# A nanobody against a peptidyl-prolyl cis-trans isomerase

A tryptophan on a short helix was the most distinctive residue of this site, which lay on a peptidyl-prolyl cis-trans isomerase from Acereae, the maple tribe. The binder was a nanobody of 126 residues. Structures and binding calls alike were computed predictions, never measurements.

Target sequence: MGKTSEKVQGSENIEEKTSEKVNPRVFFDLNIGGHPTGRLVIELFVDTTPIIAENFQALCTSEKGIGRNRMPLHYKGTIFHRMIPSSAFIGGDLTDFNGLGGESIYGDSFADENFVNKHTGPGILSMANTGPDFNDSQFLISNAKNEWLDGTNVVFGQVIEGFDVMKAVEKVGSISSLTSKPVMVANCGQLS

Starting nanobody: QVQLQESGGGLVQAGGSLRLSCAASGSITSDNNFGWYRQAPGKEREFVAGILSNGKTHYADSVKGRFTISRDNAKNTVYLQMNSLKPEDTAVYYCAVARPGRGLIYLLLPDDYKYWGQGTQVTVSS

Predicted structure:
Amino acid sequence: MGKTSEKVQGSENIEEKTSEKVNPRVFFDLNIGGHPTGRLVIELFVDTTPIIAENFQALCTSEKGIGRNRMPLHYKGTIFHRMIPSSAFIGGDLTDFNGLGGESIYGDSFADENFVNKHTGPGILSMANTGPDFNDSQFLISNAKNEWLDGTNVVFGQVIEGFDVMKAVEKVGSISSLTSKPVMVANCGQLS
Amino acid sequence: QVQLQESGGGLVQAGGSLRLSCAASGSITSDNNFGWYRQAPGKEREFVAGILSNGKTHYADSVKGRFTISRDNAKNTVYLQMNSLKPEDTAVYYCAVARPGRGLIYLLLPDDYKYWGQGTQVTVSS
Repeated sequence: MGKTSEKVQGSENIEEKTSEKVNPRVFFDLNIGGHPTGRLVIELFVDTTPIIAENFQALCTSEKGIGRNRMPLHYKGTIFHRMIPSSAFIGGDLTDFNGLGGESIYGDSFADENFVNKHTGPGILSMANTGPDFNDSQFLISNAKNEWLDGTNVVFGQVIEGFDVMKAVEKVGSISSLTSKPVMVANCGQLS
Repeated sequence: QVQLQESGGGLVQAGGSLRLSCAASGSITSDNNFGWYRQAPGKEREFVAGILSNGKTHYADSVKGRFTISRDNAKNTVYLQMNSLKPEDTAVYYCAVARPGRGLIYLLLPDDYKYWGQGTQVTVSS
């Protein structure tokens, strides 16, 4: 499928020659209550959401350094500040660590890239925007089919390993959205 | 000071319909997000439906397809149309104004809300 050598026009030619690129994989090593619990491996959908995927990937590697808010552009040390059993885990506030902050590698925020990917089930990653076209670093990981978020929160990736770790995270979530024990990204980065 | 006044509750036969209204006053604006919750005797408040300022909605699975939340920003009023009512829908229904938050996922829990109405009783008889 896609013998795409037939159309050679402007910038599109560049895309056709690299169609075999594999979506990148990043990881979070999670601590629950100060104890190492395991690793989430996350595939980033560069093929459909390259702008958001680059943001998330760079925040995993810290390659962009210090942001405008004088905080590292890095998920390491951030917490899942909101954990809703049977719904979603929300994290990525790298400026305030409490859900009130965040910053992207592009500045304070950036636009919704597209809504082509859907919230199809557990493990789907999407941006936790503050409103239309206001994405920063905060994200959510679904732990259910959240189709009601389609068209509102941009889907950009999925967990491909560590569903046992996701279950452990869910057990410490609470009905009040606060966790009974802190869940922290103890380490993060890119896998080749 | 914010006031939320629910109305439209009452006694209805199973299969019937009711429309709840929630009139908001005080510092509440069209930028606020709202939810409907219900509480049956001996149970905790549970989410029923939520609506964002931009009109996006979400429903609890138990009411999806039967209940519709809507808003009239000119009247500062939120509605809950309840069709095909069942005895299990019997509860006190509360309207609430949400704290600032990041979309529909921030309407799902009682701690997401800063102002609550007094509630209106809905009783569905078999």

Numbering ran sequentially along each chain, without an antibody scheme. The binder's CDR3 loop made most of the starting contacts. Its Leu104, Ile105 and Leu108 joined His58 of CDR2 around the target's Trp148, while its Tyr106 and Asp112 met the target's Arg82. Each mutant was made from, and compared with, the best design so far, called the working design.

## L104V

For L104V, the call was weakened predicted binding relative to the working design. The shorter valine in CDR3 still touched the target's Trp148, as leucine had. Nearby, however, the binder's Arg102 lost a salt bridge to the target's Asp136 and a hydrogen bond to the backbone of Gly101, so the cost may have been indirect.

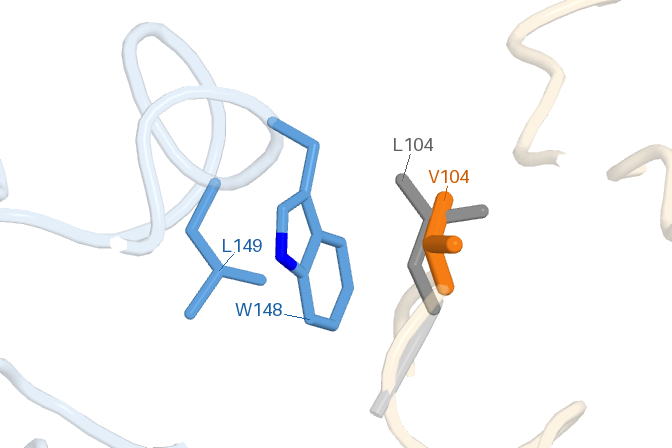
L104V beside Trp148 and Leu149, with the old side chain gray, the new one orange and target residues blue. Throughout, dashed lines are the polar contacts of just the one model drawn; the description keeps to bonds found in a majority of the models.

## Y106K

The outcome of Y106K was a large predicted loss of binding. The CDR3 tyrosine had rested against the target's Arg82 and Ile90, and the mutant could not be placed reliably. Lysine probably suited this spot poorly because it removed a broad ring and brought positive charge toward an arginine.

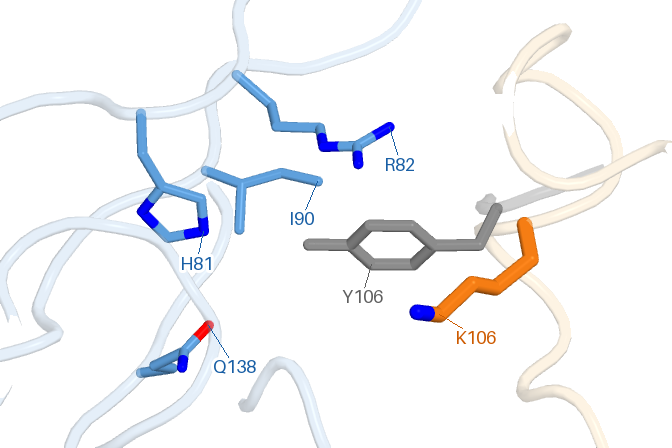
Y106K with the target's His81, Arg82, Ile90 and Gln138.

## K56Q

With K56Q, the mutant was predicted to bind about as tightly as the working design. The CDR2 lysine had only grazed the target's Gly151 and Thr152, and glutamine brushed Thr152. In this pose the charge apparently mattered little, and the edit was not kept.

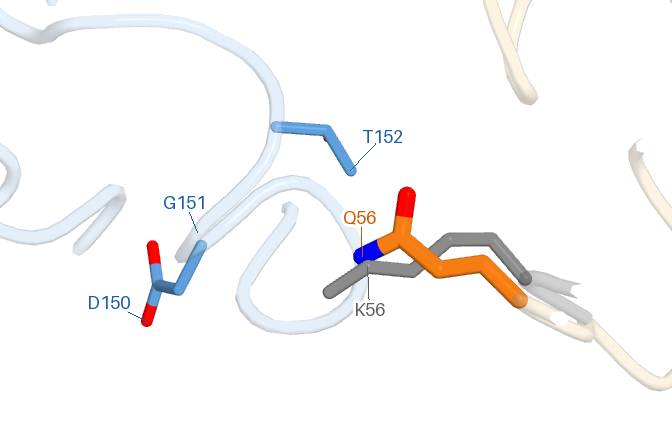
K56Q with the target's Asp150, Gly151 and Thr152.

## L104V/I105F/L109A

In the presence of L104V/I105F/L109A, modelled binding appeared greatly diminished. No dependable pose emerged. These CDR3 residues had covered nonpolar target surface: Leu104 at Trp148, Ile105 at Ile84, Ile90 and Trp148, and Leu109 at Ile84 and Ile175. Shrinking two and enlarging the other may have spoiled the fit, though their shares could not be separated.

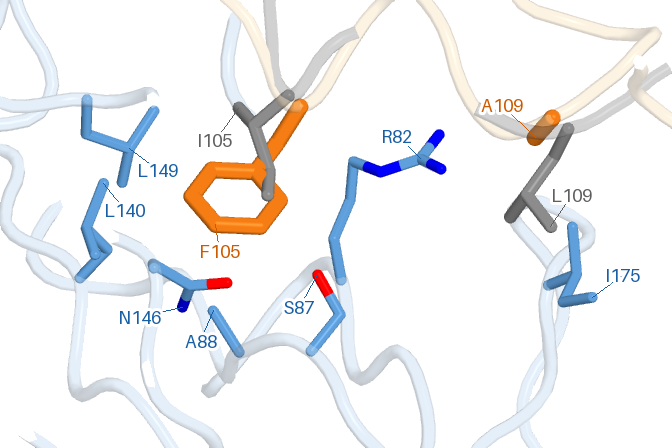
I105F and L109A among target residues including Arg82, Leu140, Leu149 and Ile175.

## H58V/L104F/I105Y

The verdict on H58V/L104F/I105Y was sharply reduced predicted binding. All three original side chains had touched the target's Trp148, and the mutant's placement was uncertain. Removing a ring from CDR2 while adding two to CDR3 plausibly upset the packing around the tryptophan.

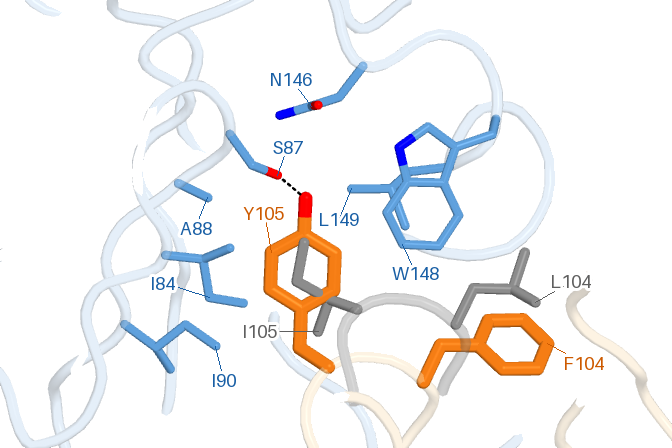
I105Y and L104F among target residues including Ile84, Ile90 and Trp148.

## L52I/D112E/K114D

Given L52I/D112E/K114D, predicted binding rose, and this mutant became the working design. In CDR3, Glu112 preserved the aspartate's salt bridge to the target's Arg82 and, being longer, also lay against that arginine. Neither position 52 in CDR2 nor 114 in CDR3 held steady target contact before or after. Glutamate's reach was a plausible explanation, but no mutant isolated it.

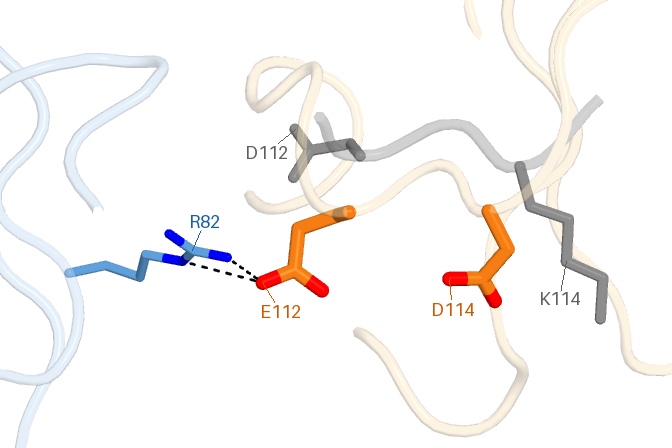
D112E and K114D with the target's Arg82.

## G103Y

For G103Y, the computed call was essentially unchanged binding. The CDR3 glycine had skimmed the target's Asn129 and Thr130. Tyrosine settled against both, along with Ala128 and Gln138, and hydrogen-bonded to Gln138. Losses elsewhere, including the bond from the binder's Arg102 to the target's Gly99 backbone, may have offset these gains. The edit was dropped.

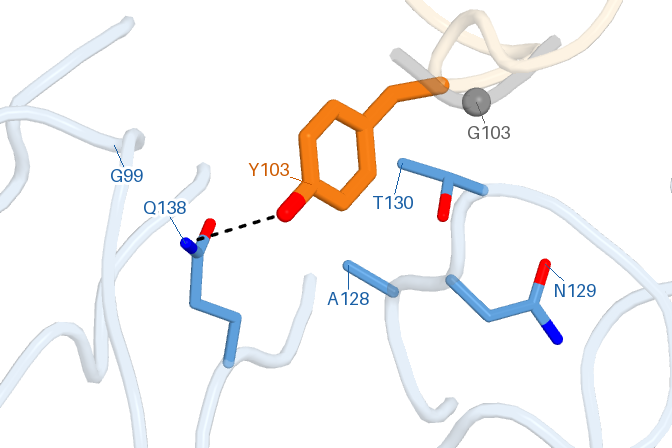
G103Y with the target's Gly99, Ala128, Asn129, Thr130 and Gln138.

## G103K

The outcome of G103K was a predicted gain in binding, and the edit was carried forward. Where glycine had offered little, lysine lay along the target's Ala128 and Gln138 and hydrogen-bonded to Gln138 and the Gly99 backbone. The binder's Arg102 again lost its Gly99 bond, but lysine, unlike tyrosine, replaced it, which may explain the difference. The binder's Ile52 and Lys56 also came against the target's Trp148.

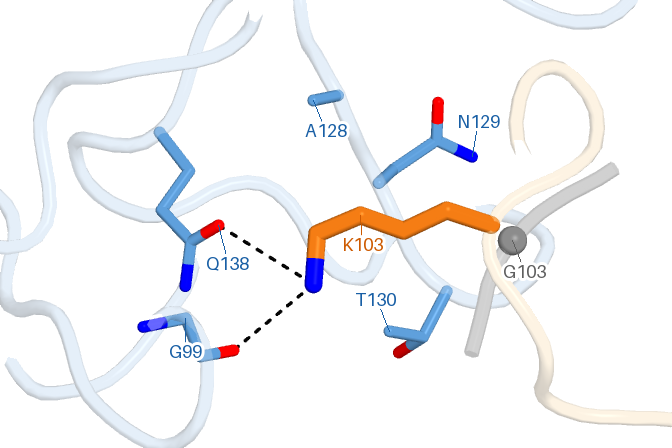
G103K with the target's Gly99, Ala128, Asn129, Thr130 and Gln138.

## K56L

K56L gave a mutant expected to bind more loosely than the working design. By now the CDR2 lysine lay against the target's Trp148 and Asp150, whereas leucine met only Thr152. The binder's Lys103 also lost its bond to the target's Gly99. A long chain with a positive tip probably suited this aromatic and acidic pair, contacts it had lacked when glutamine was tolerated.

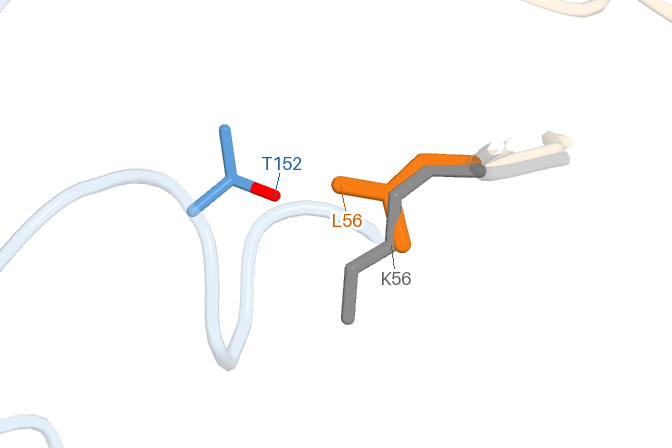
K56L near the target's Thr152, with the old binder laid onto the new pose.

## K56Y

With K56Y present, predicted binding appeared much diminished. Tyrosine made only glancing contact with the target's Trp148 and Asp150, and the binder's Leu104 left the target's Leu149. The stiff ring apparently could not follow lysine's path, although these modest changes did not fully explain so large a loss.

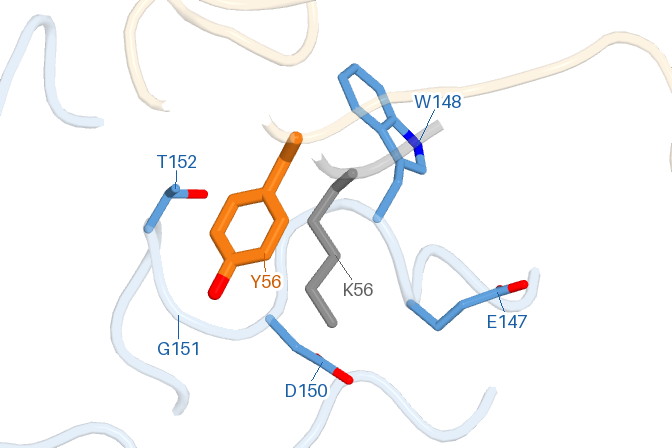
K56Y among target residues including Trp148, Asp150 and Thr152.

## R102Y/L108I/L109S

The verdict on R102Y/L108I/L109S was greatly reduced modelled binding, without a trustworthy pose. In CDR3, Arg102 had by then only brushed the target's Thr130, but both leucines had covered Ile84, and Leu108 also Trp148. A polar serine and an altered branch may have disrupted this hydrophobic cover, though a cost from the tyrosine could not be excluded.

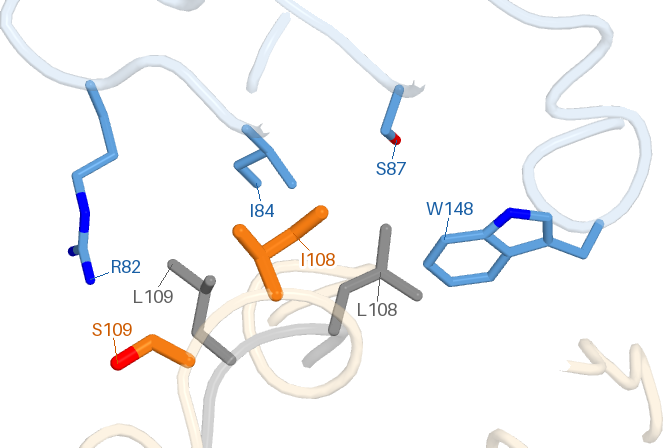
L108I and L109S laid onto the earlier design's pose, with the target's Arg82, Ile84, Ser87 and Trp148.

## L104P/I105F/Y106R

Given L104P/I105F/Y106R, predicted binding dropped steeply. The mutant's position was unresolved. In CDR3, Leu104 had met the target's Trp148, Leu149 and Thr152, Ile105 had met Ala88, Ile90 and Leu140, and Tyr106 had hydrogen-bonded to His81. Proline's backbone constraint, phenylalanine's bulk and arginine's charge near the target's Arg82 were all possible causes.

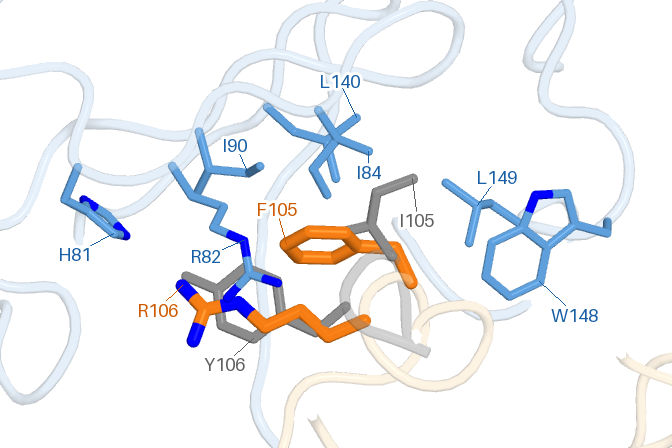
I105F and Y106R among target residues including His81, Arg82, Ile90 and Leu140.

## K103T/L104V

For K103T/L104V, the call was improved predicted binding, and both CDR3 edits entered the working design. Thr103 stayed against the target's Ala128 but traded lysine's hydrogen bonds for ones to Asn153 and the Asn129 backbone. Val104 kept Thr152 while releasing Trp148 and Leu149. The binder's Arg102 regained the target's Gly99, and its Asn54 bonded to Thr152, while its Lys56 left Trp148.

L104V alone had lowered predicted binding in the starting design. Its effect might have depended on its neighbours, or threonine might have outweighed its cost.

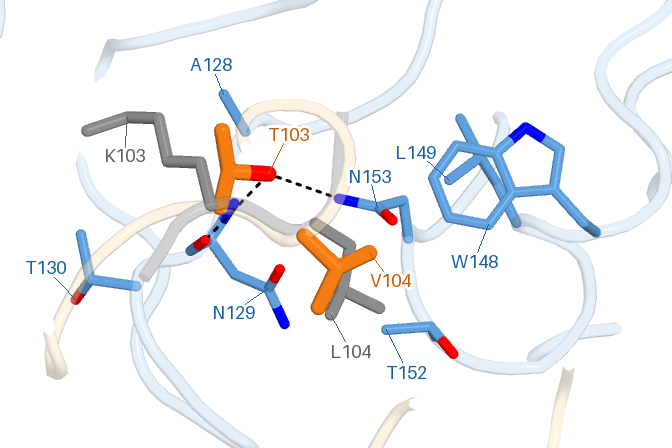
K103T and L104V among target residues including Ala128, Asn129, Trp148, Thr152 and Asn153.

## T57H/Y106R

The outcome of T57H/Y106R was a large loss of computed binding. Position 57 in CDR2 scarcely reached the target's Trp148 with either side chain. Arg106 kept contact with the target's Ile90, but lost tyrosine's bond to His81 and set a positive charge close to Arg82. Repulsion was a likely contributor, consistent with Y106K, although the histidine was not tested separately.

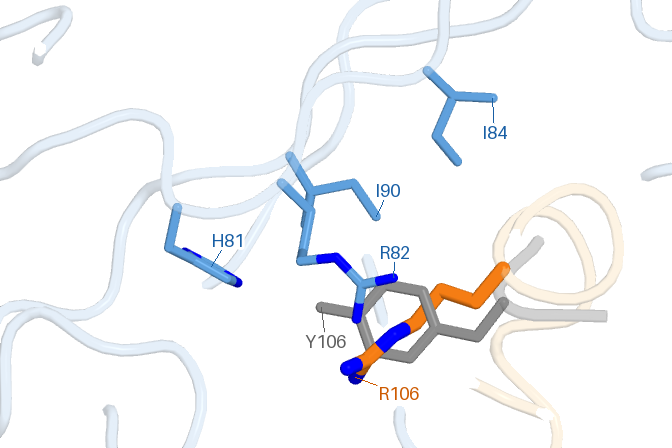
Y106R with the target's His81, Arg82, Ile84 and Ile90.

## G101D

The G101D mutant was predicted to bind about as tightly as the working design and was not retained. Glycine and aspartate at this CDR3 position both just grazed the target's Thr130, so the new charge found no partner. The binder's Arg102 and Thr103 lost bonds to the target backbone, while its Ile105 reached the target's Leu149, with little net effect.

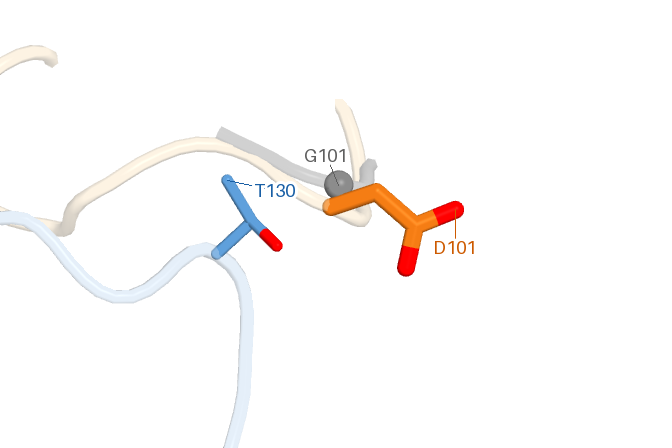
G101D with the target's Thr130.

## T103S/D111E/E112I

In the presence of T103S/D111E/E112I, modelled binding appeared strongly diminished. In CDR3, Ser103 still bonded to the target's Asn129 backbone but lost Ala128 and Asn153. Glu111 kept the salt bridge that Asp111 now made with the target's Arg82, but not its bond to Ser177. Ile112 gave up its position's salt bridge and found no steady contact. The loss could have come from either polar patch, or both.

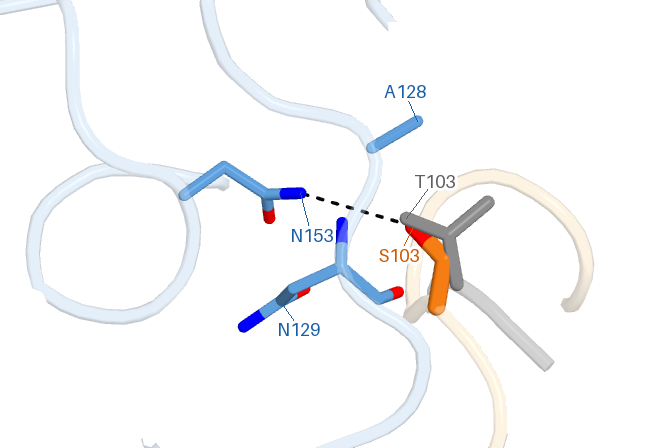
T103S with the target's Ala128, Asn129 and Asn153.

## L107G/L108Y/D111K

The verdict on L107G/L108Y/D111K was severely reduced predicted binding. No reliable complex was obtained. Both CDR3 leucines had leaned on the target's Trp148, and Asp111 had paired with Arg82. Glycine removed a hydrophobic side chain, tyrosine added bulk and lysine reversed a complementary charge, so any of them could have contributed.

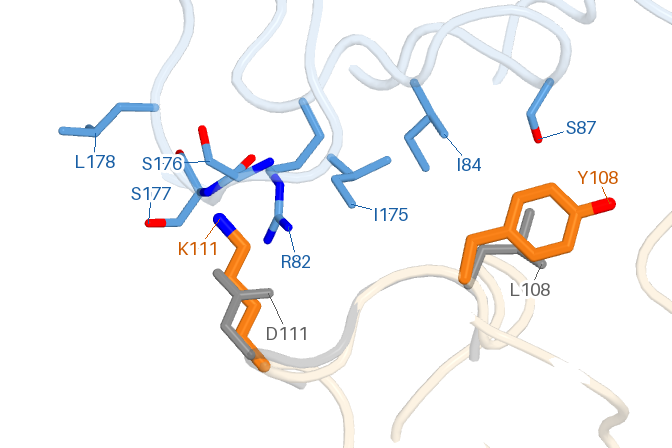
D111K and L108Y laid onto the earlier design's pose, among target residues including Arg82, Ile84 and Ser177.

## H58Y

Given H58Y, predicted binding fell sharply. Like histidine, the CDR2 tyrosine rested on the target's Trp148, and it added a hydrogen bond to Thr152. However, the binder's Asn54 lost its own Thr152 bond, and its Tyr106 came away from the target's Arg82. The larger ring may have shifted the binder, but with other bonds also gained, the contacts did not explain the size of the loss.

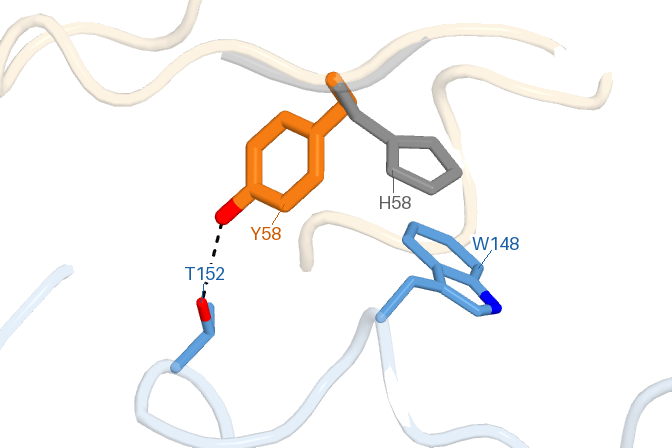
H58Y with the target's Trp148 and Thr152, with the old binder laid onto the new pose.

## What the predictions favored

The best design overall was the K103T/L104V mutant, which differed from the start by L52I/G103T/L104V/D112E/K114D. Its interface was modelled with confidence, and its predicted binding was far better than the starting nanobody's.

Final nanobody: QVQLQESGGGLVQAGGSLRLSCAASGSITSDNNFGWYRQAPGKEREFVAGIISNGKTHYADSVKGRFTISRDNAKNTVYLQMNSLKPEDTAVYYCAVARPGRTVIYLLLPDEYDYWGQGTQVTVSS

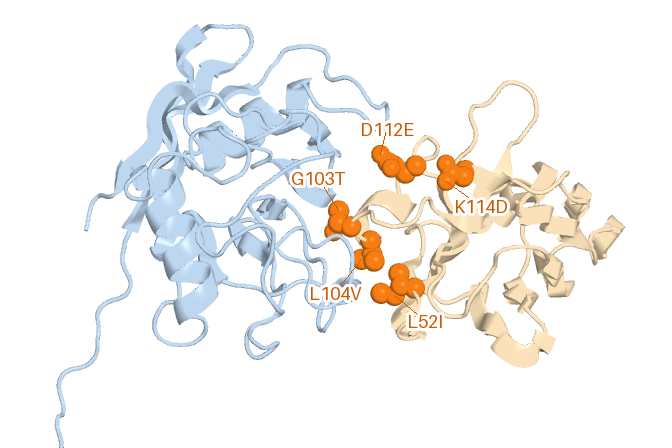
The whole final complex, with the target pale blue, the binder pale orange and side chains that differ from the start as orange spheres.

Around the target's Arg82, the predictions favored acidic binder residues at 111 and 112, with a tyrosine at 106 that also reached His81 and Ile90. On the nonpolar surface, they favored aliphatic side chains: the binder's Ile105 against Ile90, Leu109 against Ile84 and Ile175, and Leu107 and Leu108 against Trp148, accompanied by His58.

The target's loops suited hydrogen-bonding partners: the binder's Arg102 for the Gly99 backbone, Thr103 for Asn129 and Asn153, and Asn54 for Thr152, where Ile52 and Val104 supplied packing.

The predictions argued against positive charge facing the target's Arg82, tyrosine at binder positions 56 or 58, and leucine at 56. Aromatic rings at 104, 105 or 108 and small residues at 107 or 109 also looked best avoided, though these were tried only in combination with other edits.